Researcher: What surface does this antibody Fv cover on its target, a bacterial GCN5 family acetyltransferase?

Modeller: A patch of strands, loops and a short helical stretch, where acidic side chains lie among aromatic rings. All structures and outcomes here are computed, not measured, with each change judged from a predicted interface.

Researcher: The target sequence is: MWDEVLEYRVWCSPHRGAPDEADGNDYYFVFETYDAALTYARQAVGAEEPLALVLQREYIDEPEPGQFLHVRDERITEWPVEFLARPRRTDRTIPDFLAPDAPANRLDILRGVAR

The starting binder is: VH: QVQLQESGPGLVKPSETLSLTCTVSGGSMFLSSVYWGWIRQPPGKGLEWIGSIYYNGNTYYNPSLKSRVTISVDTSKNQFSLKMNSMTAADTAVYYCARESRLILPINPRHASHAFDYWGQGTLVTVSS VL: QSALTQPPSVSGAPGQRVAISCTGSSADVRRGYRVHWYQQLPRTAPKLLIYGNSNRPSGVPDRFSGSQSGTSASLVITGLQPEDEADYFCQSLDRREKAHVFGTGTKVTVL

Backbone model:
Amino acid sequence: MWDEVLEYRVWCSPHRGAPDEADGNDYYFVFETYDAALTYARQAVGAEEPLALVLQREYIDEPEPGQFLHVRDERITEWPVEFLARPRRTDRTIPDFLAPDAPANRLDILRGVAR
Amino acid sequence: QVQLQESGPGLVKPSETLSLTCTVSGGSMFLSSVYWGWIRQPPGKGLEWIGSIYYNGNTYYNPSLKSRVTISVDTSKNQFSLKMNSMTAADTAVYYCARESRLILPINPRHASHAFDYWGQGTLVTVSS
Amino acid sequence: QSALTQPPSVSGAPGQRVAISCTGSSADVRRGYRVHWYQQLPRTAPKLLIYGNSNRPSGVPDRFSGSQSGTSASLVITGLQPEDEADYFCQSLDRREKAHVFGTGTKVTVL
């Protein structure tokens, strides 16, 4: 689950053929839309597929397998764009996950691979 | 905490194929900033990068080994694998799997470098009849 | 000849300062590319010590520092401890070969 996409990024790698603009290091460009990022990534040598910079205002952590923790802090993470297929967080998302009657496949639902 | 563990036979006959598997635990392999790598070290010698794989299947090989190396990934099993053909005595080494991370540079956070931040314990592979 | 050259060994007494150089043998390896450093204790896997010339990952003591000048990088250990006795490898990029390259390695001995 996620709250907002802040920007899209396209990383460029000189060791994969991108221009060497950063002393051999990878560097990225920022785009407001996925379509702009994808257009650039498809044209540019040494560019990777776009990533999304994702804001989560709250989230579920799993520090041990099967042990779930509701974290009431923001997290900003770089995601593969495929992960945006996961549901947006609503006021029901975390309560439904933690409910005693939550379905056995609740983790798949949270990840957007079920229902 | 991410952990990596190599598995496979410790003995390979000359001209045969080495097959190793690395199992990743303590985290998902679906990471946008990470590549999964193989590195070897002959006894008493230095480190040689073999190749790396991204979760989508894209591979990057050391040109010196590329003709006989195949790296694959199975994200449903949280595993990636190395096959190296035509093994010789010169290929006797400790084989490590390692996570190759794109690490943000604090001085300029729009830049990053690739470094190996988590390593398996290593497995000795001996090539002998 | 894509190699990163390090001195084979350095030594120091406890509390002393030692420095390890890492120098690229070709323009594709030497031109100020970011250098990473690894510590390999006896019979163990390497551990990332420094990345991007000078950055310490969490858990690495501040007596380890890195720098880069021109075509050479340096790892410095101050306040040398007995547990610092290990092999140290630098790593960078060979741009022409598009390959990670490790240095020849330096054995640090604590007298």

Numbering is sequential along each chain, not by an antibody scheme. Binder residues carry HC or LC, for heavy or light chain; the others are the target's. Each variant builds on the template, the best design so far.

Weaker or stronger in prediction: the binder with HC S113V?

Modeller: Stronger, so it becomes the template. This CDR-H3 serine hydrogen-bonds to N25. Valine only grazes that residue, but HC H111 now packs against it, which may repay the lost bond.

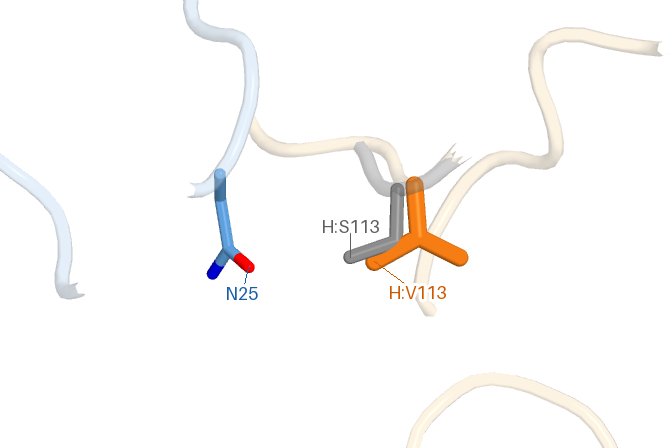
HC S113V beside target N25, with the old side chain gray, the new one orange and target residues blue. Here and below, any dashes link polar atoms that lie close in one sampled model; the text counts only contacts that most of the models share.

Researcher: How's predicted binding affected by HC Y55R + HC R102S + HC R110H?

Modeller: Very negatively. In CDR-H3, HC R102 lies against W11 and pairs with E48; serine does neither. HC R55 forms salt bridges with E49 and E82 but leaves P80, while HC H110 stays on Y28. CDR-H1 also loses contacts with L51, E78 and F83. The new charge pairs apparently cannot compensate.

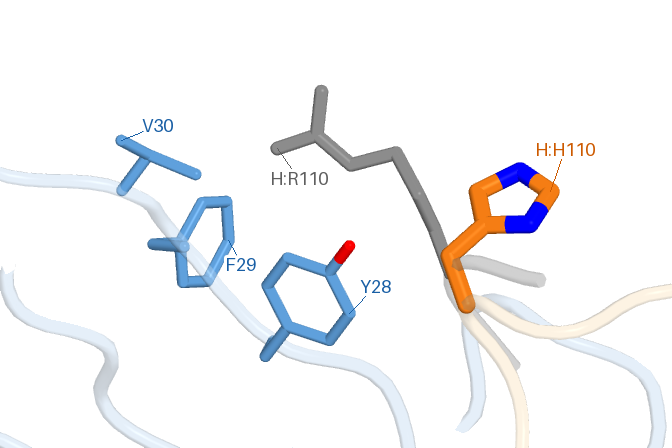
HC R110H near target Y28, F29 and V30.

Researcher: Is HC V113S + HC H114R + LC K98R + LC A99M expected to enhance or reduce affinity?

Modeller: Expected to reduce it. HC R114 replaces a hydrogen bond to D26 with salt bridges to D26 and E48, LC R98 adds contact with G17, and LC M99 brushes H15. However, HC Y35 stops packing on R16 and HC H111 on N25. Undoing the helpful valine may contribute.

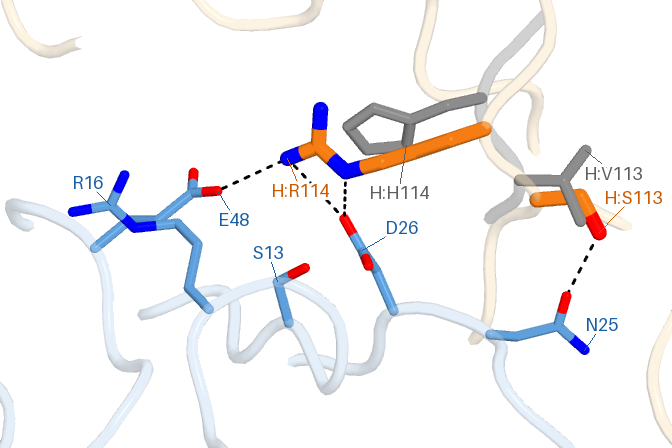
HC H114R + HC V113S near target R16, N25, D26 and E48.

Researcher: Briefly, how does HC Y55Q + HC L105F + LC G32Y + LC L93V fare against the template?

Modeller: Far worse, by prediction. In CDR-H2, HC Y55 rests on P80 and hydrogen-bonds to E82, whereas glutamine scarcely reaches P80. HC F105 gains packing on N25, LC V93 keeps H15, and LC Y32 finds no lasting partner. Losing the ring against proline is a plausible cost.

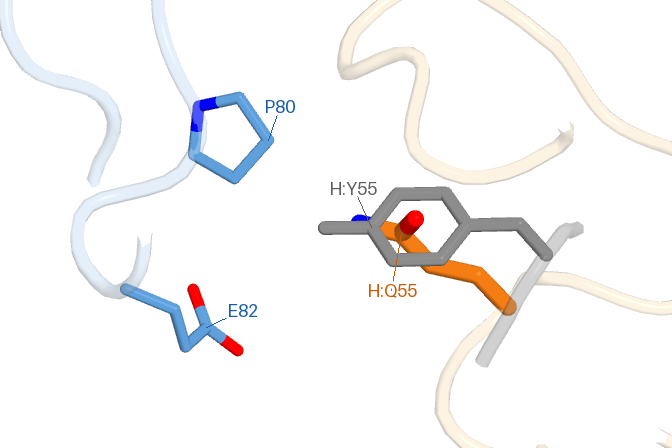
HC Y55Q beside target P80 and E82.

Researcher: Might HC F30M + HC Y35E + HC R102W + HC R110W bind more poorly?

Modeller: Yes, much poorer binding is expected. The original residues touch F83, R16, E48, W11 and Y28, but the variant has no reliable placement to compare. Removing two arginines and adding a glutamate probably suits this acidic surface badly.

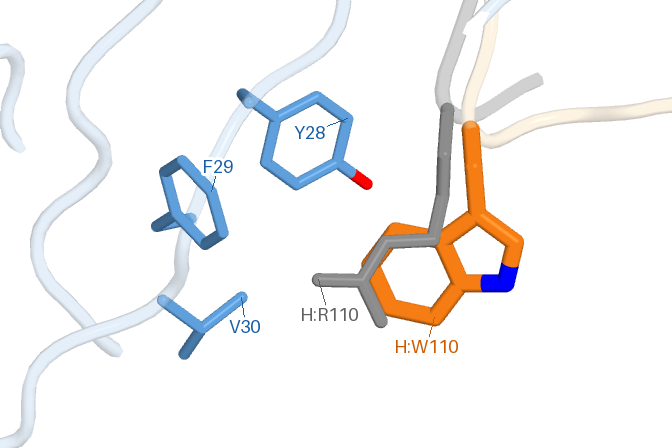
HC R110W near target Y28, F29 and V30.

Researcher: Can HC S32V + LC R34S + LC H100F out-bind the template?

Modeller: Yes, it is predicted to, and all three carry forward. In CDR-H1, HC V32 gives up a hydrogen bond to the E78 backbone and nestles against L51, E78 and P80. LC F100 in CDR-L3 gains packing on H15, as does HC H114, while LC S34 hydrogen-bonds to N25. Better nonpolar contact may outweigh losses such as the bond from HC Y55 to E82.

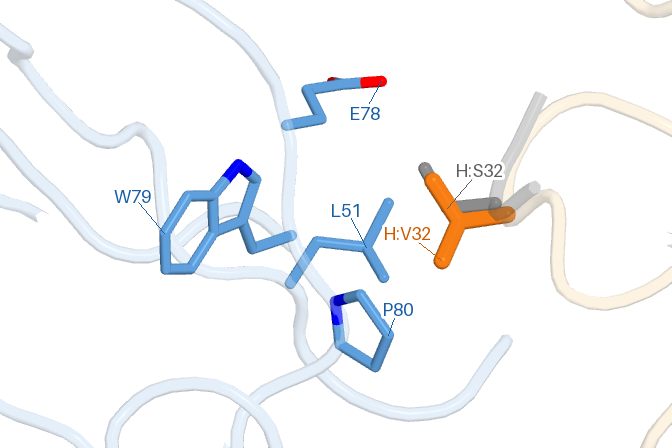
HC S32V among target L51, E78, W79 and P80.

Researcher: Weaker or stronger: the binder with LC S34R?

Modeller: Neither, as modelled, so the template stays. This CDR-L1 position trades its hydrogen bond to N25 for packing, and HC H111 picks up both interactions with N25. The tie suggests the previous gain came from the other two substitutions.

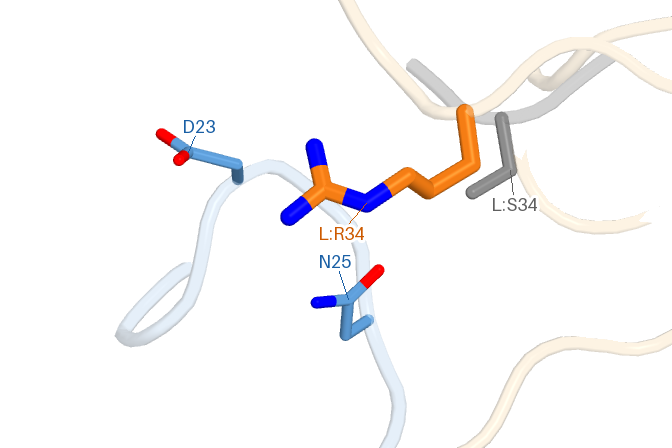
LC S34R beside target D23 and N25.

Researcher: How's binding affected by HC Y35F + HC E100D + HC R110I + LC Y33I?

Modeller: The predicted effect is strongly negative, and the binding geometry is uncertain. In the template, HC Y35 hydrogen-bonds to R16 and E48, HC E100 pairs with R16, HC R110 bonds to the Y28 backbone, and LC Y33 to D20. Each substitution removes a polar group or shortens its reach, so any could matter.

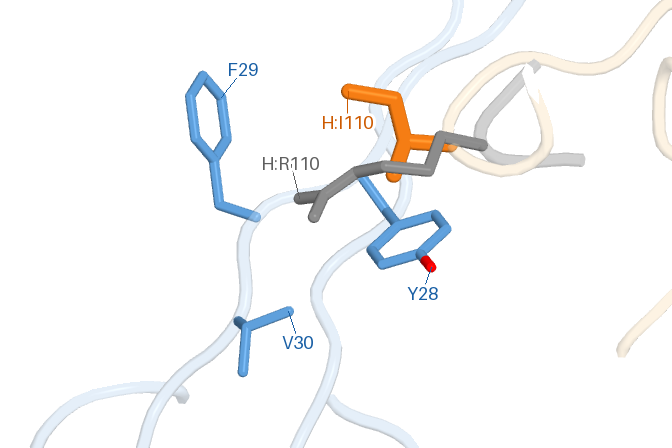
HC R110I near target Y28, F29 and V30.

Researcher: Is HC F30V + HC Y35H + LC S34R + LC L93S expected to be affinity-enhancing or affinity-reducing?

Modeller: Expected to be enhancing, making it the template. The smaller residues actually loosen contacts: HC V30 with F83, HC H35 with R16 and E48, and LC S93 with H15. Meanwhile LC R34 both bonds to and packs against N25, HC H111 returns to N25, and HC Y55 regains its E82 bond. Trimming may let neighbours settle, though no substitution can be credited alone.

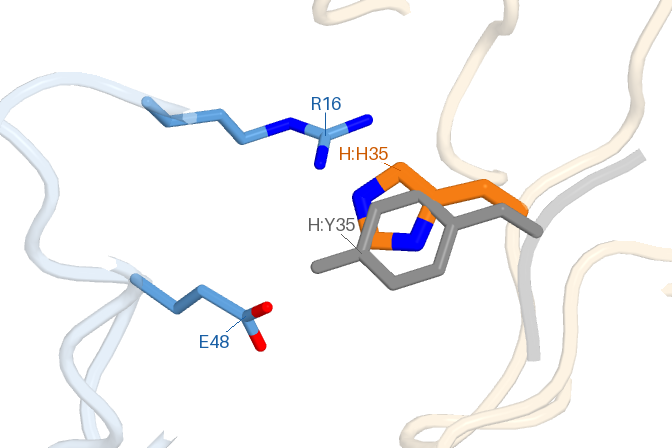
HC Y35H beside target R16 and E48.

Researcher: How does HC R102L + LC R34I + LC R95S compare with the template?

Modeller: It is predicted to fare far worse, with no dependable docking arrangement. HC R102 forms salt bridges with E48 and E78, LC R95 forms one with D20, and LC R34 hydrogen-bonds to N25. Neutral replacements cannot supply those charge pairs, which likely matters.

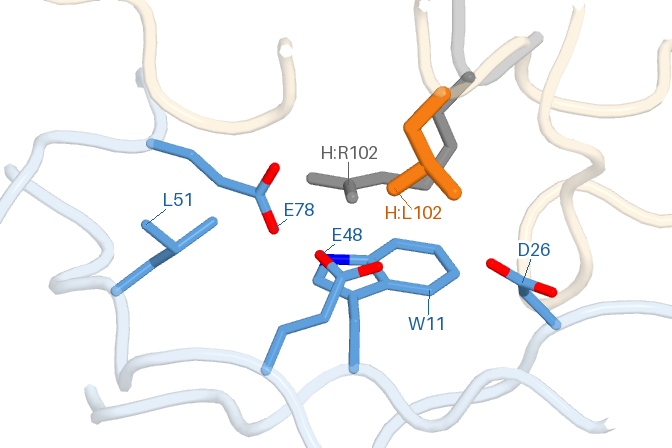
HC R102L among target W11, D26, E48, L51 and E78.

Researcher: Might HC V32S + LC E97L + LC F100H be expected to bind more poorly?

Modeller: No; predicted binding is similar, and the template stands. HC S32 recovers its bond to the E78 backbone, LC H100 keeps the contact with H15, and LC position 97 has no stable partner either way. Valine and phenylalanine thus seem dispensable in this background.

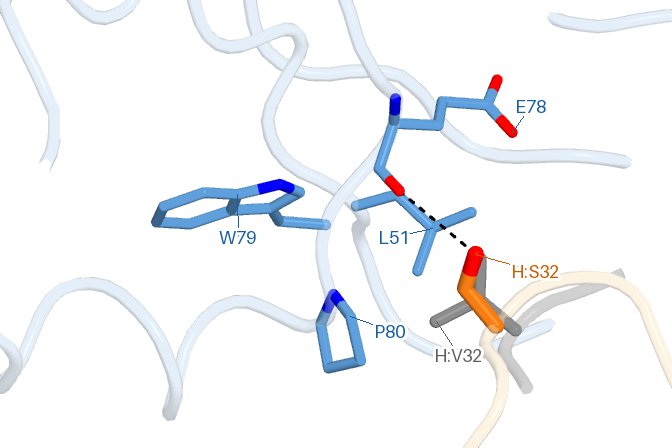
HC V32S among target L51, E78, W79 and P80.

Researcher: Can HC R102L + LC Y33H + LC R34F + LC S93D out-bind the template?

Modeller: No, it falls far short in prediction and cannot be placed with confidence. Leucine again removes the charge facing E48 and E78. The light-chain substitutions alter residues touching G24, N25 and H15 and make the binder more negative still, so they may share the blame.

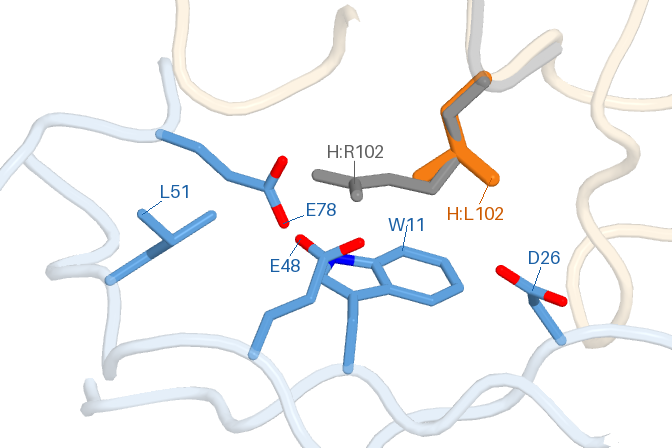
HC R102L, with the variant laid onto the earlier design's pose, among target W11, E48 and E78.

Researcher: Weaker or stronger: the binder with HC S52N + HC Y60L + LC R31Y + LC G32Y?

Modeller: Much weaker, as computed. HC Y60 in CDR-H2 lies against R16, while leucine meets H15 instead. HC H114 slips off H15, and LC K98 off both H15 and R16. The other three new residues make no persistent contact, so a disturbed grip on this target loop is one reading.

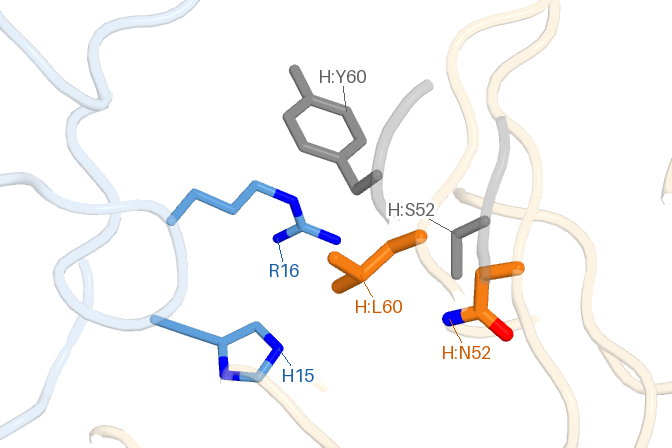
HC Y60L + HC S52N near target H15 and R16.

Researcher: How's modelled binding affected by HC N56Y + HC R102M + LC Y33N + LC R34I?

Modeller: Negatively, by a wide margin. HC M102 preserves packing on W11 but loses the E48 and E78 salt bridges, suggesting that bulk alone is insufficient there. LC N33 leaves G24, and LC I34 lacks the hydrogen bond to N25. A new bond from HC Y56 to E82 does not rescue the variant.

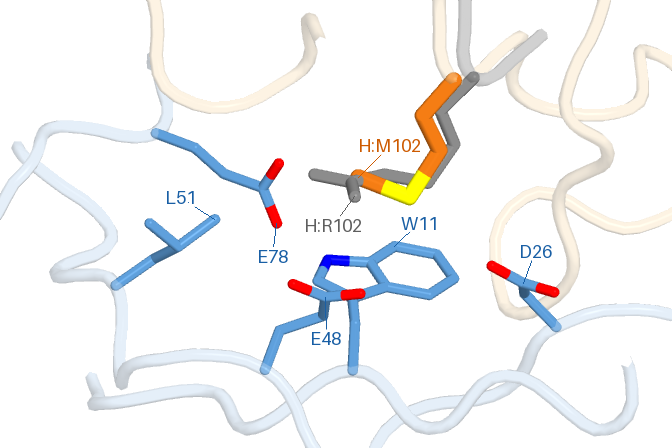
HC R102M among target W11, D26, E48, L51 and E78.

Researcher: Should HC N56H + HC I104L + LC R31A + LC Y33F enhance or reduce affinity?

Modeller: It is expected to enhance it, and becomes the template. HC N56 in CDR-H2 only skims E49; histidine hydrogen-bonds to both E49 and E82, and neighbouring HC Y54 and HC Y55 gain packing on those glutamates. HC L104 keeps W11, while LC A31 and LC F33 fall out of contact. The CDR-H2 network is the likeliest explanation, though it is not isolated.

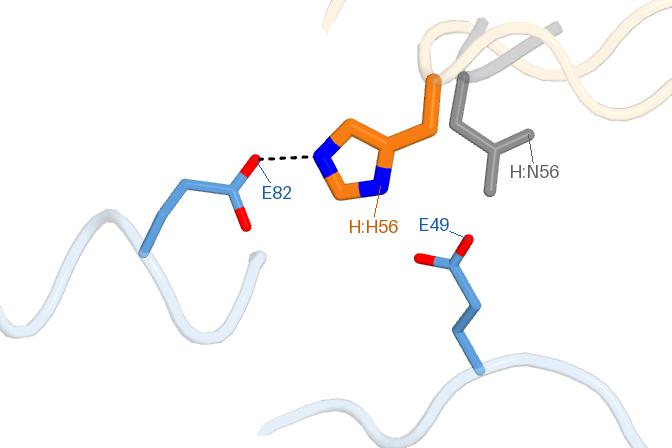
HC N56H beside target E49 and E82.

Researcher: How does HC Y55L + HC H114Y + LC S93L + LC A99Y fare beside that template?

Modeller: Worse, in prediction. HC L55 loses the P80 packing and E82 hydrogen bond, and HC Y114 bonds to E48 instead of D26. LC L93 reaches P14, but LC R95 stops packing on P14 and D20; LC Y99 remains marginal at H15. Losing the CDR-H2 tyrosine may again be costly.

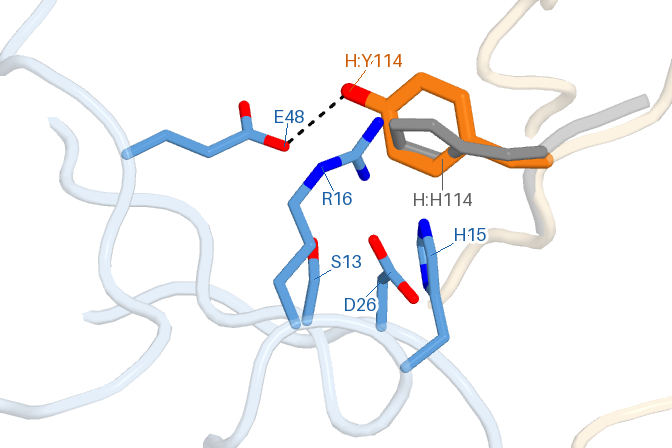
HC H114Y near target H15, R16, D26 and E48.

Researcher: Might HC Y54V + HC E100D + LC R95A bind more poorly?

Modeller: Yes, far poorer binding is expected, with no trustworthy pose. The template has HC Y54 against E49, HC E100 paired with R16, and LC R95 paired with D20. Shortening all three plausibly puts those partners out of reach.

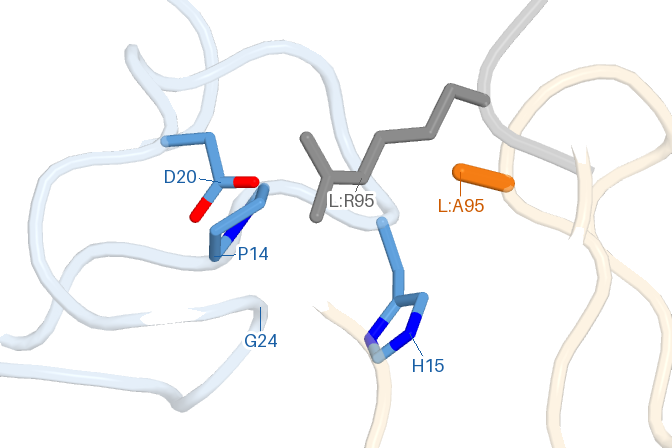
LC R95A near target P14, H15, D20 and G24.

Researcher: Which design is best overall?

Modeller: The one carrying HC F30V + HC S32V + HC Y35H + HC N56H + HC I104L + HC S113V + LC R31A + LC Y33F + LC L93S + LC H100F. It is predicted to bind far better than the start, with a confidently modelled interface.

Its sequence is: VH: QVQLQESGPGLVKPSETLSLTCTVSGGSMVLVSVHWGWIRQPPGKGLEWIGSIYYHGNTYYNPSLKSRVTISVDTSKNQFSLKMNSMTAADTAVYYCARESRLLLPINPRHAVHAFDYWGQGTLVTVSS VL: QSALTQPPSVSGAPGQRVAISCTGSSADVRAGFRVHWYQQLPRTAPKLLIYGNSNRPSGVPDRFSGSQSGTSASLVITGLQPEDEADYFCQSSDRREKAFVFGTGTKVTVL

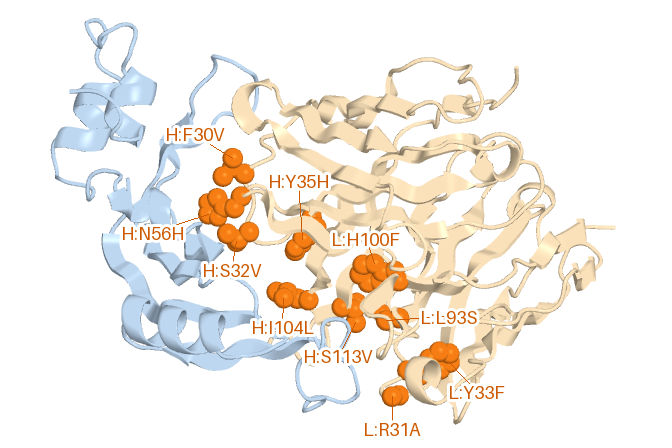
The final complex, with the target pale blue, the binder pale orange and side chains that differ from the start as orange spheres.

Researcher: What does this target want from a binder?

Modeller: The predictions favor matched charges supported by packing. Arginine at HC 102 lies on W11 and pairs with E48 and E78; every variant replacing it fares far worse, although always alongside other substitutions. With the same caveat, they favor LC R95 facing D20, HC E100 facing R16, HC R110 on Y28, and HC H114 bonding to D26.

In CDR-H2 they favor rings with polar groups: tyrosine at HC 55 against P80 and E82, histidine at HC 56 between E49 and E82, and tyrosines at HC 54 and 60. Valine at HC 113 is the one individually demonstrated predicted gain, while HC 32 accepts valine or serine, and LC 34 arginine or serine.

They disfavor stripping positive charges that face the target's acids, shortening HC E100, or putting tyrosine at LC 32. Extra salt bridges alone are no assurance of improvement when existing packing is lost.